# Tuning a nanobody against citrate lyase acyl carrier protein

The target, citrate lyase acyl carrier protein from Synergistales: MIETIAQAGTLESSDCLVTVSPSPTLELECRGATAGLFAERNRAVVESVLRERGLTGAKVQIQDQGALELTLRARIGTALDRARGGAR

The starting nanobody: QVQLQESGGGLVQPGGSLRLSCAASGFTFSNAEMSWVRQAPGEGREWVSSINPSGSSAYYADSVKGRFTIARDNVKNTLYLLMDSLKSDDTAVYYCAKIPSLEGGEVARIYWGQGTQVTVSS

Co-folded model of the target and the binder:
Amino acid sequence: MIETIAQAGTLESSDCLVTVSPSPTLELECRGATAGLFAERNRAVVESVLRERGLTGAKVQIQDQGALELTLRARIGTALDRARGGAR
Amino acid sequence: QVQLQESGGGLVQPGGSLRLSCAASGFTFSNAEMSWVRQAPGEGREWVSSINPSGSSAYYADSVKGRFTIARDNVKNTLYLLMDSLKSDDTAVYYCAKIPSLEGGEVARIYWGQGTQVTVSS
């Protein structure tokens, strides 16, 4: 599991705010402009970013203000790295 | 205004026990996942435990599993951490944290209390 609670991003237009917290499984919660429309894609992005970091679970909360997929991927990665960096 | 106020810290000998409390106000406590996070001198914050809104499911860091118990009282709006078999490595400031709830339309911010000091020394 990740070692602390962290956030990345903003609530400004074309951005997203990502909060990560420890969980034994993936818990995904999305709200915002495209959350319902791209739910499966958003989950796939989150799973990909977790796998790249060797993580099997986290609670990931995304507040989306119209972020492109690349922005979403970047914010998730930064939040997870911050949540691991507190121990490293 | 979200307010979290920790109490119950103190000086205790190794092997001892403490119960920490966190009084919560300014939000619907029963809708929020709550966490305990600690910070030892000169170190980053370390997650200790989390509990879901109803109190039916709880998770622990490996370093405290089997020794610490997180609990909540949704009538009194209070979060607890029962700490047993305390070790010197448990010495830290312990913070209560509110995890955002997006279902309630809340701003996705983490709110922290001011912390309570736990010192385990021989």

The site lay mostly on the target's strands, from Ile5 and Gln7 across Thr19 to Gln61, Glu29 and Arg31. The nanobody covered it largely with CDR3, while its framework Trp47 met the target's N-terminus. Numbering is sequential along each chain, not an antibody scheme, and residues are the binder's unless assigned to the target. None of these binders was made or tested; all structures and outcomes were computed.

## Round 1: p.Leu102Arg, p.Gly104Met, p.Val107Ser

With these three CDR3 mutations, the complex was predicted to be less stable than the starting one. Leu102 had rested against target Glu29, Arg31 and Gln61, hydrogen-bonding to the first two through its backbone. The nanobody now sat differently, with Arg102 at target Gly9 and Thr10, and neither Met104 nor Ser107 found a lasting partner.

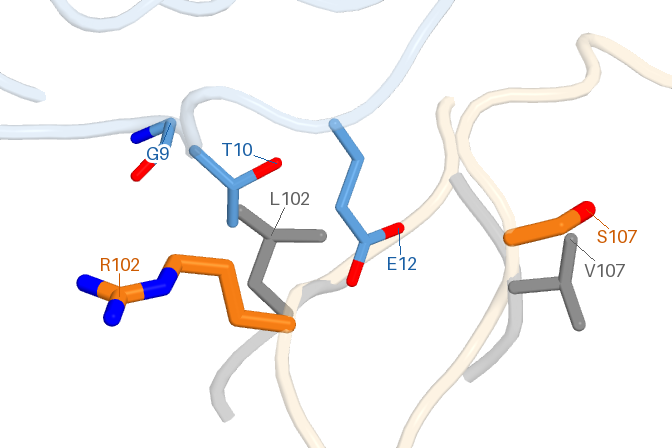
Mutations p.Leu102Arg and p.Val107Ser near target Gly9, Thr10 and Glu12, with the old binder overlaid on the new pose (old side chains gray, new orange, target blue). Only one of the repeated predictions is pictured each time, with dashes for its possible hydrogen bonds; the discussion ignores those that don't recur across predictions.

## Round 2: p.Glu106Tyr

For the p.Glu106Tyr variant, binding was expected to stay about level with the start. Glu106 in CDR3 had only grazed target Arg31 and Gln63. The tyrosine reached target Leu11, but Leu102 lost its hydrogen bond to target Glu29 and Ala108 left target Gln63. Gain and loss plausibly cancelled, and the mutation was not kept.

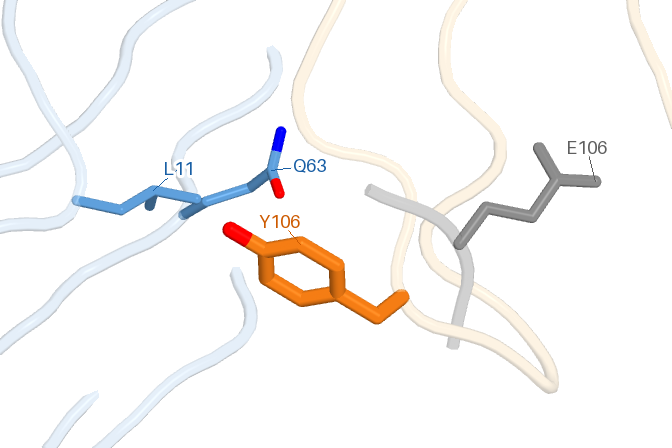
Mutation p.Glu106Tyr with target Leu11 and Gln63.

## Round 3: p.Tyr59Ile, p.Pro100Tyr, p.Ala108Leu

When these mutations were applied, predicted binding weakened sharply. Framework Tyr59 had leaned on target Pro24. In CDR3, Pro100 and Ala108 had lain against target Thr19 and Leu17, with backbone hydrogen bonds to target Gln61 and Gln7. Larger side chains may not fit where the backbone runs so close, but the variant could not be placed reliably.

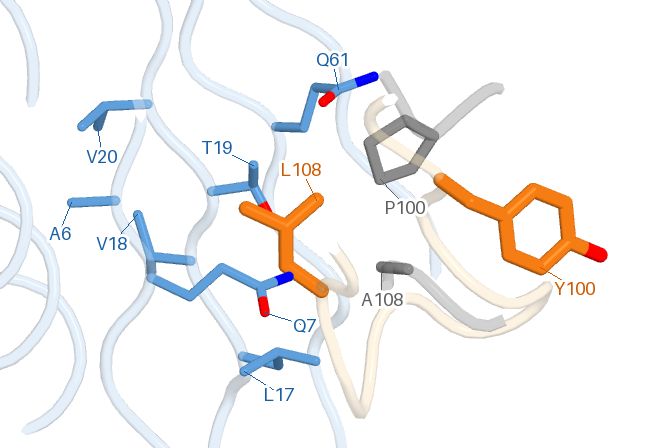
Mutations p.Ala108Leu and p.Pro100Tyr, overlaid on the earlier pose, with target Gln7, Leu17, Thr19 and Gln61.

## Round 4: p.Ile110Asn

With p.Ile110Asn alone, the modelled complex was far less stable than the start. This CDR3 isoleucine had nestled among target Ile5, Gln7 and Thr19, and asparagine merely brushed them. The two side chains are similar in size, so the likely cost was trading a branched hydrocarbon for an amide that prefers water.

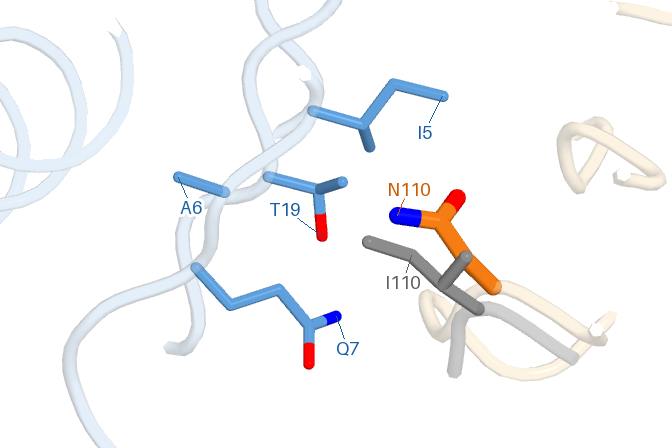
Mutation p.Ile110Asn with target Ile5, Ala6, Gln7 and Thr19.

## Round 5: p.Pro100His, p.Ser101Asn

For this CDR3 pair, binding was expected to fall far below the best design so far. Ser101 had only skimmed target Glu29 and Gln61, whereas Pro100 had supplied both packing and a hydrogen bond. That made the proline the likelier loss, though no dependable binding mode emerged to inspect.

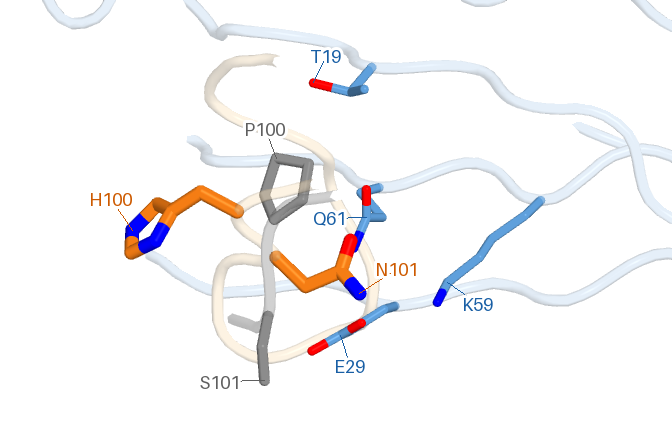
Mutations p.Pro100His and p.Ser101Asn, overlaid on the earlier pose, with target Thr19, Glu29, Lys59 and Gln61.

## Round 6: p.Tyr59Asn, p.Leu102Thr

When these two mutations were applied, predicted binding weakened. Asn59 scarcely reached target Pro24, where the tyrosine ring had rested. Thr102 hydrogen-bonded to target Glu29 and stayed against target Arg31, but no longer covered target Gln61. Both changes removed nonpolar surface, and either could have been responsible.

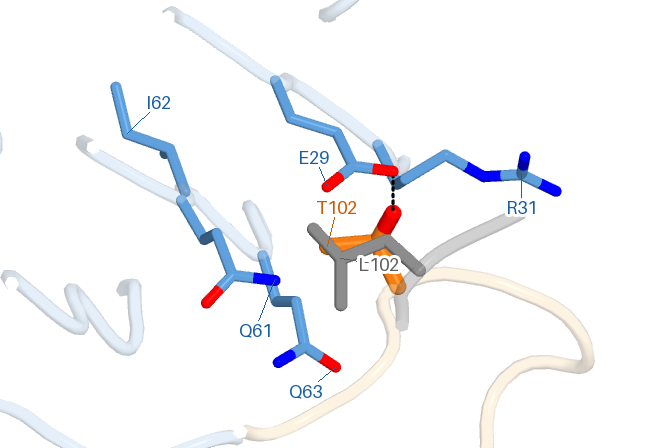
Mutation p.Leu102Thr with target Glu29, Arg31 and Gln61.

## Round 7: p.Ser101Asp

With p.Ser101Asp, the complex was predicted to be less stable. The serine's light touch on target Glu29 and Gln61 disappeared, and the nanobody adopted another pose in which aspartate had no consistent partner. Repulsion from the carboxylate of target Glu29 was a reasonable explanation.

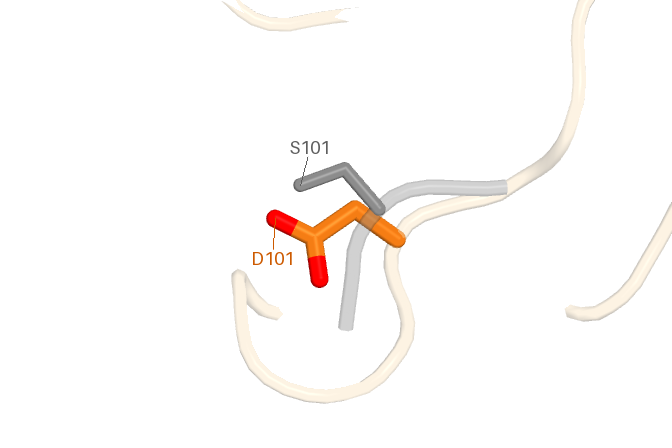
Mutation p.Ser101Asp, with the old binder overlaid on the new pose and no target residue near enough to draw.

## Round 8: p.Ser35Tyr, p.Pro100Gln

For this pair, binding was expected to decrease greatly. Ser35 in CDR1 had just reached target Ile5, while Pro100 had engaged target Thr19 and Gln61. The variant's placement was uncertain, and the effect of a ring at position 35 could not be separated from that of losing the proline.

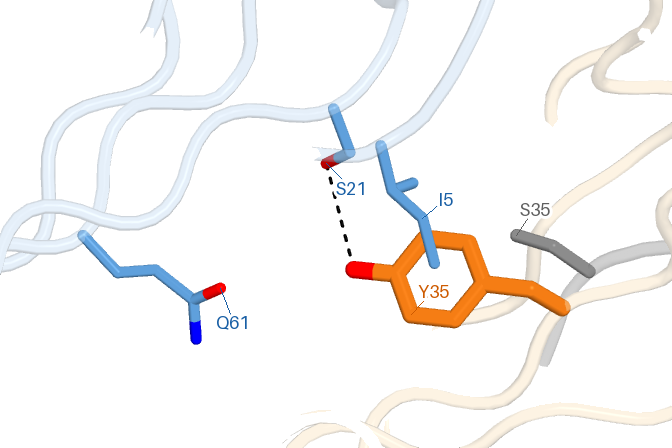
Mutation p.Ser35Tyr with target Ile5, Ser21 and Gln61.

## Round 9: p.Leu102Ile, p.Gly104Tyr, p.Gly105Thr

When these CDR3 mutations were applied, modelled binding became much weaker. Both glycines had lain at the fringe of target Arg31, beside the more firmly seated Leu102. Glycine allows turns that other residues resist, and isoleucine branches nearer the backbone than leucine, so the loop may have been distorted. There was no trustworthy pose to confirm this.

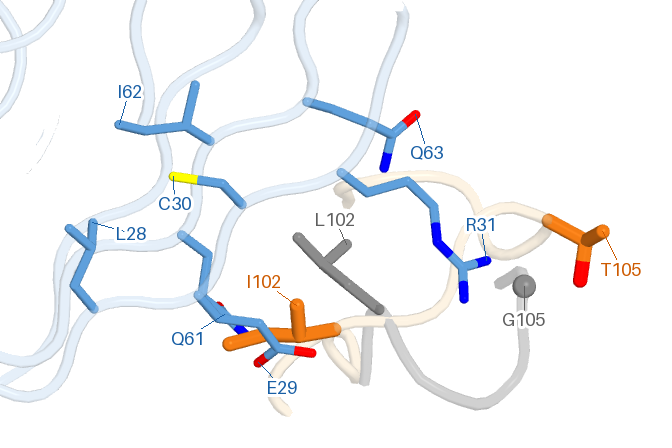
Mutations p.Leu102Ile and p.Gly105Thr, overlaid on the earlier pose, with target Glu29, Arg31, Gln61 and Gln63.

## Round 10: p.Leu102Gln, p.Ile110Arg

With these two mutations, the complex was predicted to be far less stable. Leu102 had covered the target around Arg31, and Ile110 the patch around target Ile5. Making one polar and the other charged probably loosened two anchors at once, and no clear docking arrangement remained.

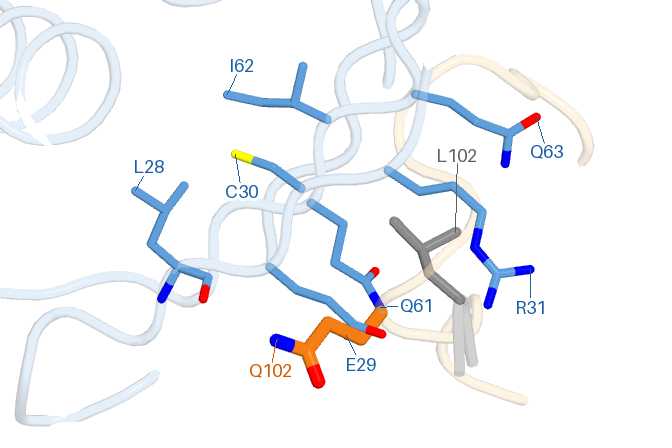
Mutation p.Leu102Gln, overlaid on the earlier pose, with target Glu29, Arg31, Gln61 and Gln63.

## Round 11: p.Pro100Asn

For p.Pro100Asn, binding was expected to drop steeply, leaving the start as the best design so far. Here, replacing the proline alone was enough to leave the pose unresolved. Its ring probably both fitted against target Thr19 and held the backbone ready to bond with target Gln61, a role that tyrosine, histidine and glutamine would also struggle to fill.

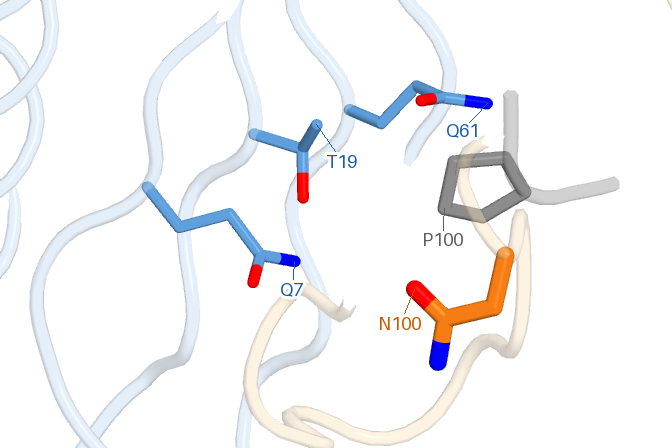
Mutation p.Pro100Asn, overlaid on the earlier pose, with target Gln7, Thr19 and Gln61.

## Round 12: p.Ser35Phe, p.Arg109Phe

When both phenylalanines were introduced, predicted binding strengthened, and this became the best design so far. Ser35 and CDR3's Arg109 had hardly met the target. Now Phe35 lay against target Ile5 and Ser21, and Phe109 against target Leu17.

Ile99 also gained contact with target Thr19 and Lys59, and Ile110 a backbone hydrogen bond to target Gln7, although Leu102 lost its bond to target Glu29. Burying nonpolar surface probably helped, but neither ring was tried alone.

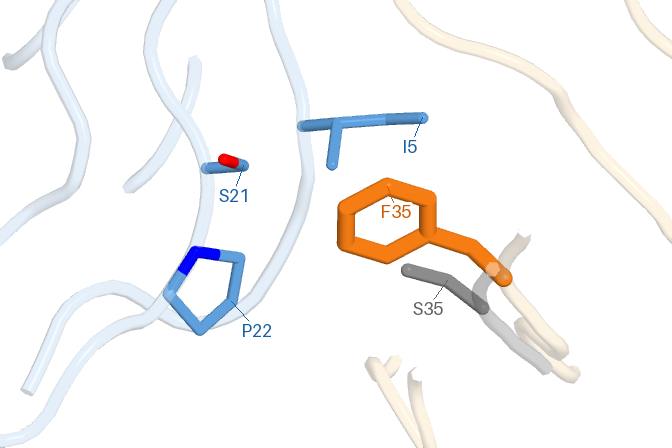
Mutation p.Ser35Phe with target Ile5, Ser21 and Pro22.

## Round 13: p.Ile110Gln

With p.Ile110Gln added to that design, the computed complex was much less stable. Ile110 had contacted target Ile5, Ala6, Gln7 and Thr19, while the glutamine variant could not be positioned with confidence. A longer amide thus fared like asparagine, suggesting that this patch needed a nonpolar partner.

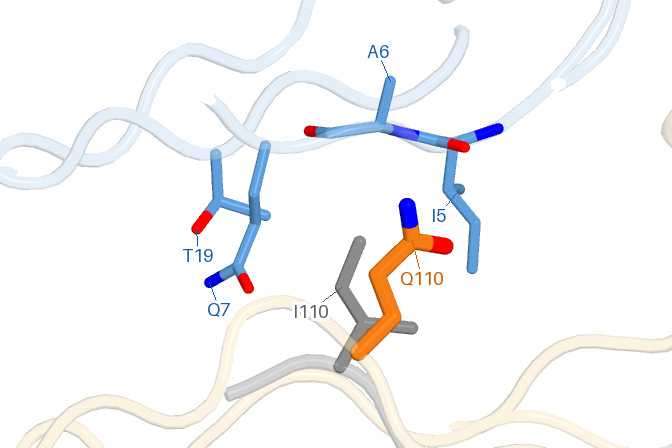
Mutation p.Ile110Gln, overlaid on the earlier pose, with target Ile5, Ala6, Gln7 and Thr19.

## Round 14: p.Glu33Tyr, p.Glu103Phe, p.Val107Ser

For this variant, binding was expected to increase over the best design so far, and all three mutations were kept. In CDR1, Glu33's salt bridge to target Lys59 gave way to a tyrosine lying against that lysine, whose methylene chain suits a ring. In CDR3, Phe103 grazed target Arg31, where Glu103 had by then made no lasting contact, and position 107 stayed free. The gain could not be assigned to one change.

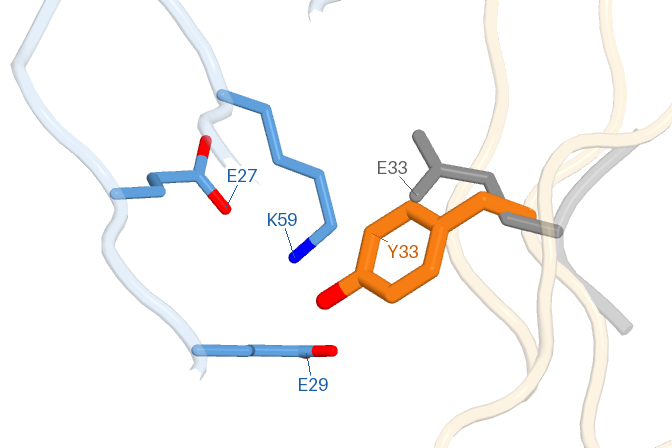
Mutation p.Glu33Tyr with target Glu27, Glu29 and Lys59.

## Round 15: p.Glu106Tyr

When p.Glu106Tyr was applied to this background, predicted binding strengthened, and the mutation was carried forward. The glutamate had lacked a steady partner, whereas tyrosine settled against target Arg31 and Gln63 and hydrogen-bonded to the latter. Phe103 also came onto target Glu29, although Ile110 lost its backbone bond to target Gln7. In round 2 the same tyrosine had gone to target Leu11, so the intervening mutations probably changed how the loop presented it.

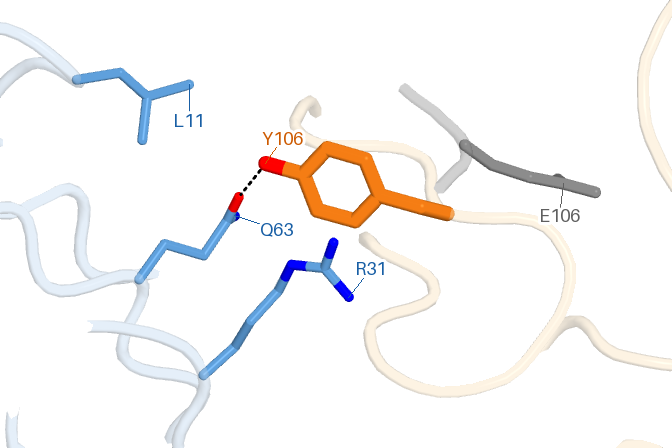
Mutation p.Glu106Tyr with target Leu11, Arg31 and Gln63.

## Round 16: p.Phe103Asp

With p.Phe103Asp, the complex was predicted to be less stable, so phenylalanine stayed. Its contact with target Glu29 vanished, and Tyr106 also let go of target Arg31 and Gln63. An acid near target Glu29 may have pushed this stretch of CDR3 away. That would also fit round 2, when position 103 was still a glutamate.

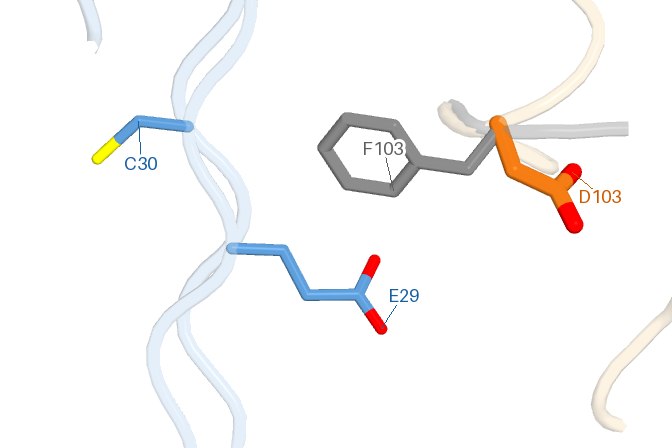
Mutation p.Phe103Asp with target Glu29 and Cys30.

## The final design

The best design overall came from round 15 and was predicted to bind far better than the start. It carried p.Glu33Tyr, p.Ser35Phe, p.Glu103Phe, p.Glu106Tyr, p.Val107Ser and p.Arg109Phe.

Its sequence: QVQLQESGGGLVQPGGSLRLSCAASGFTFSNAYMFWVRQAPGEGREWVSSINPSGSSAYYADSVKGRFTIARDNVKNTLYLLMDSLKSDDTAVYYCAKIPSLFGGYSAFIYWGQGTQVTVSS

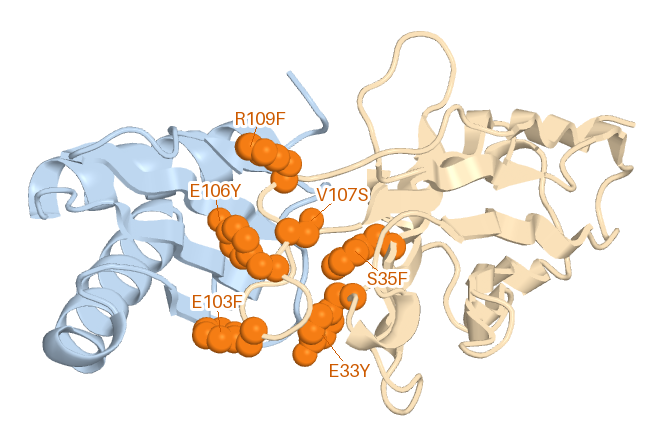
The whole final complex, with the target pale blue, the binder pale orange and side chains that differ from the start as orange spheres.

## What this target wants from a binder

The predictions favored a CDR3 lying close against the target's strands, with proline at 100 over target Thr19 and Gln61, and nonpolar isoleucine at 110 by target Ile5. Single mutations supported both. Leu102 and Tyr59 also seemed worth keeping, though they were only changed in combinations. Trp47 and Trp112 contributed framework contacts but were never varied.

Around that core, the predictions favored aromatic rings: Phe35 and Phe109 on target Ile5 and Leu17, and Tyr33, Phe103 and Tyr106 along the long side chains of target Lys59, Glu29 and Arg31. Only positions 103 and 106 were probed singly, and the benefit of Tyr106 depended on the surrounding sequence.

They disfavored replacing Pro100, putting polar side chains at 110, and placing acids at 101 or 103 near target Glu29. Even the charged parts of this site appeared well served by rings packed against them.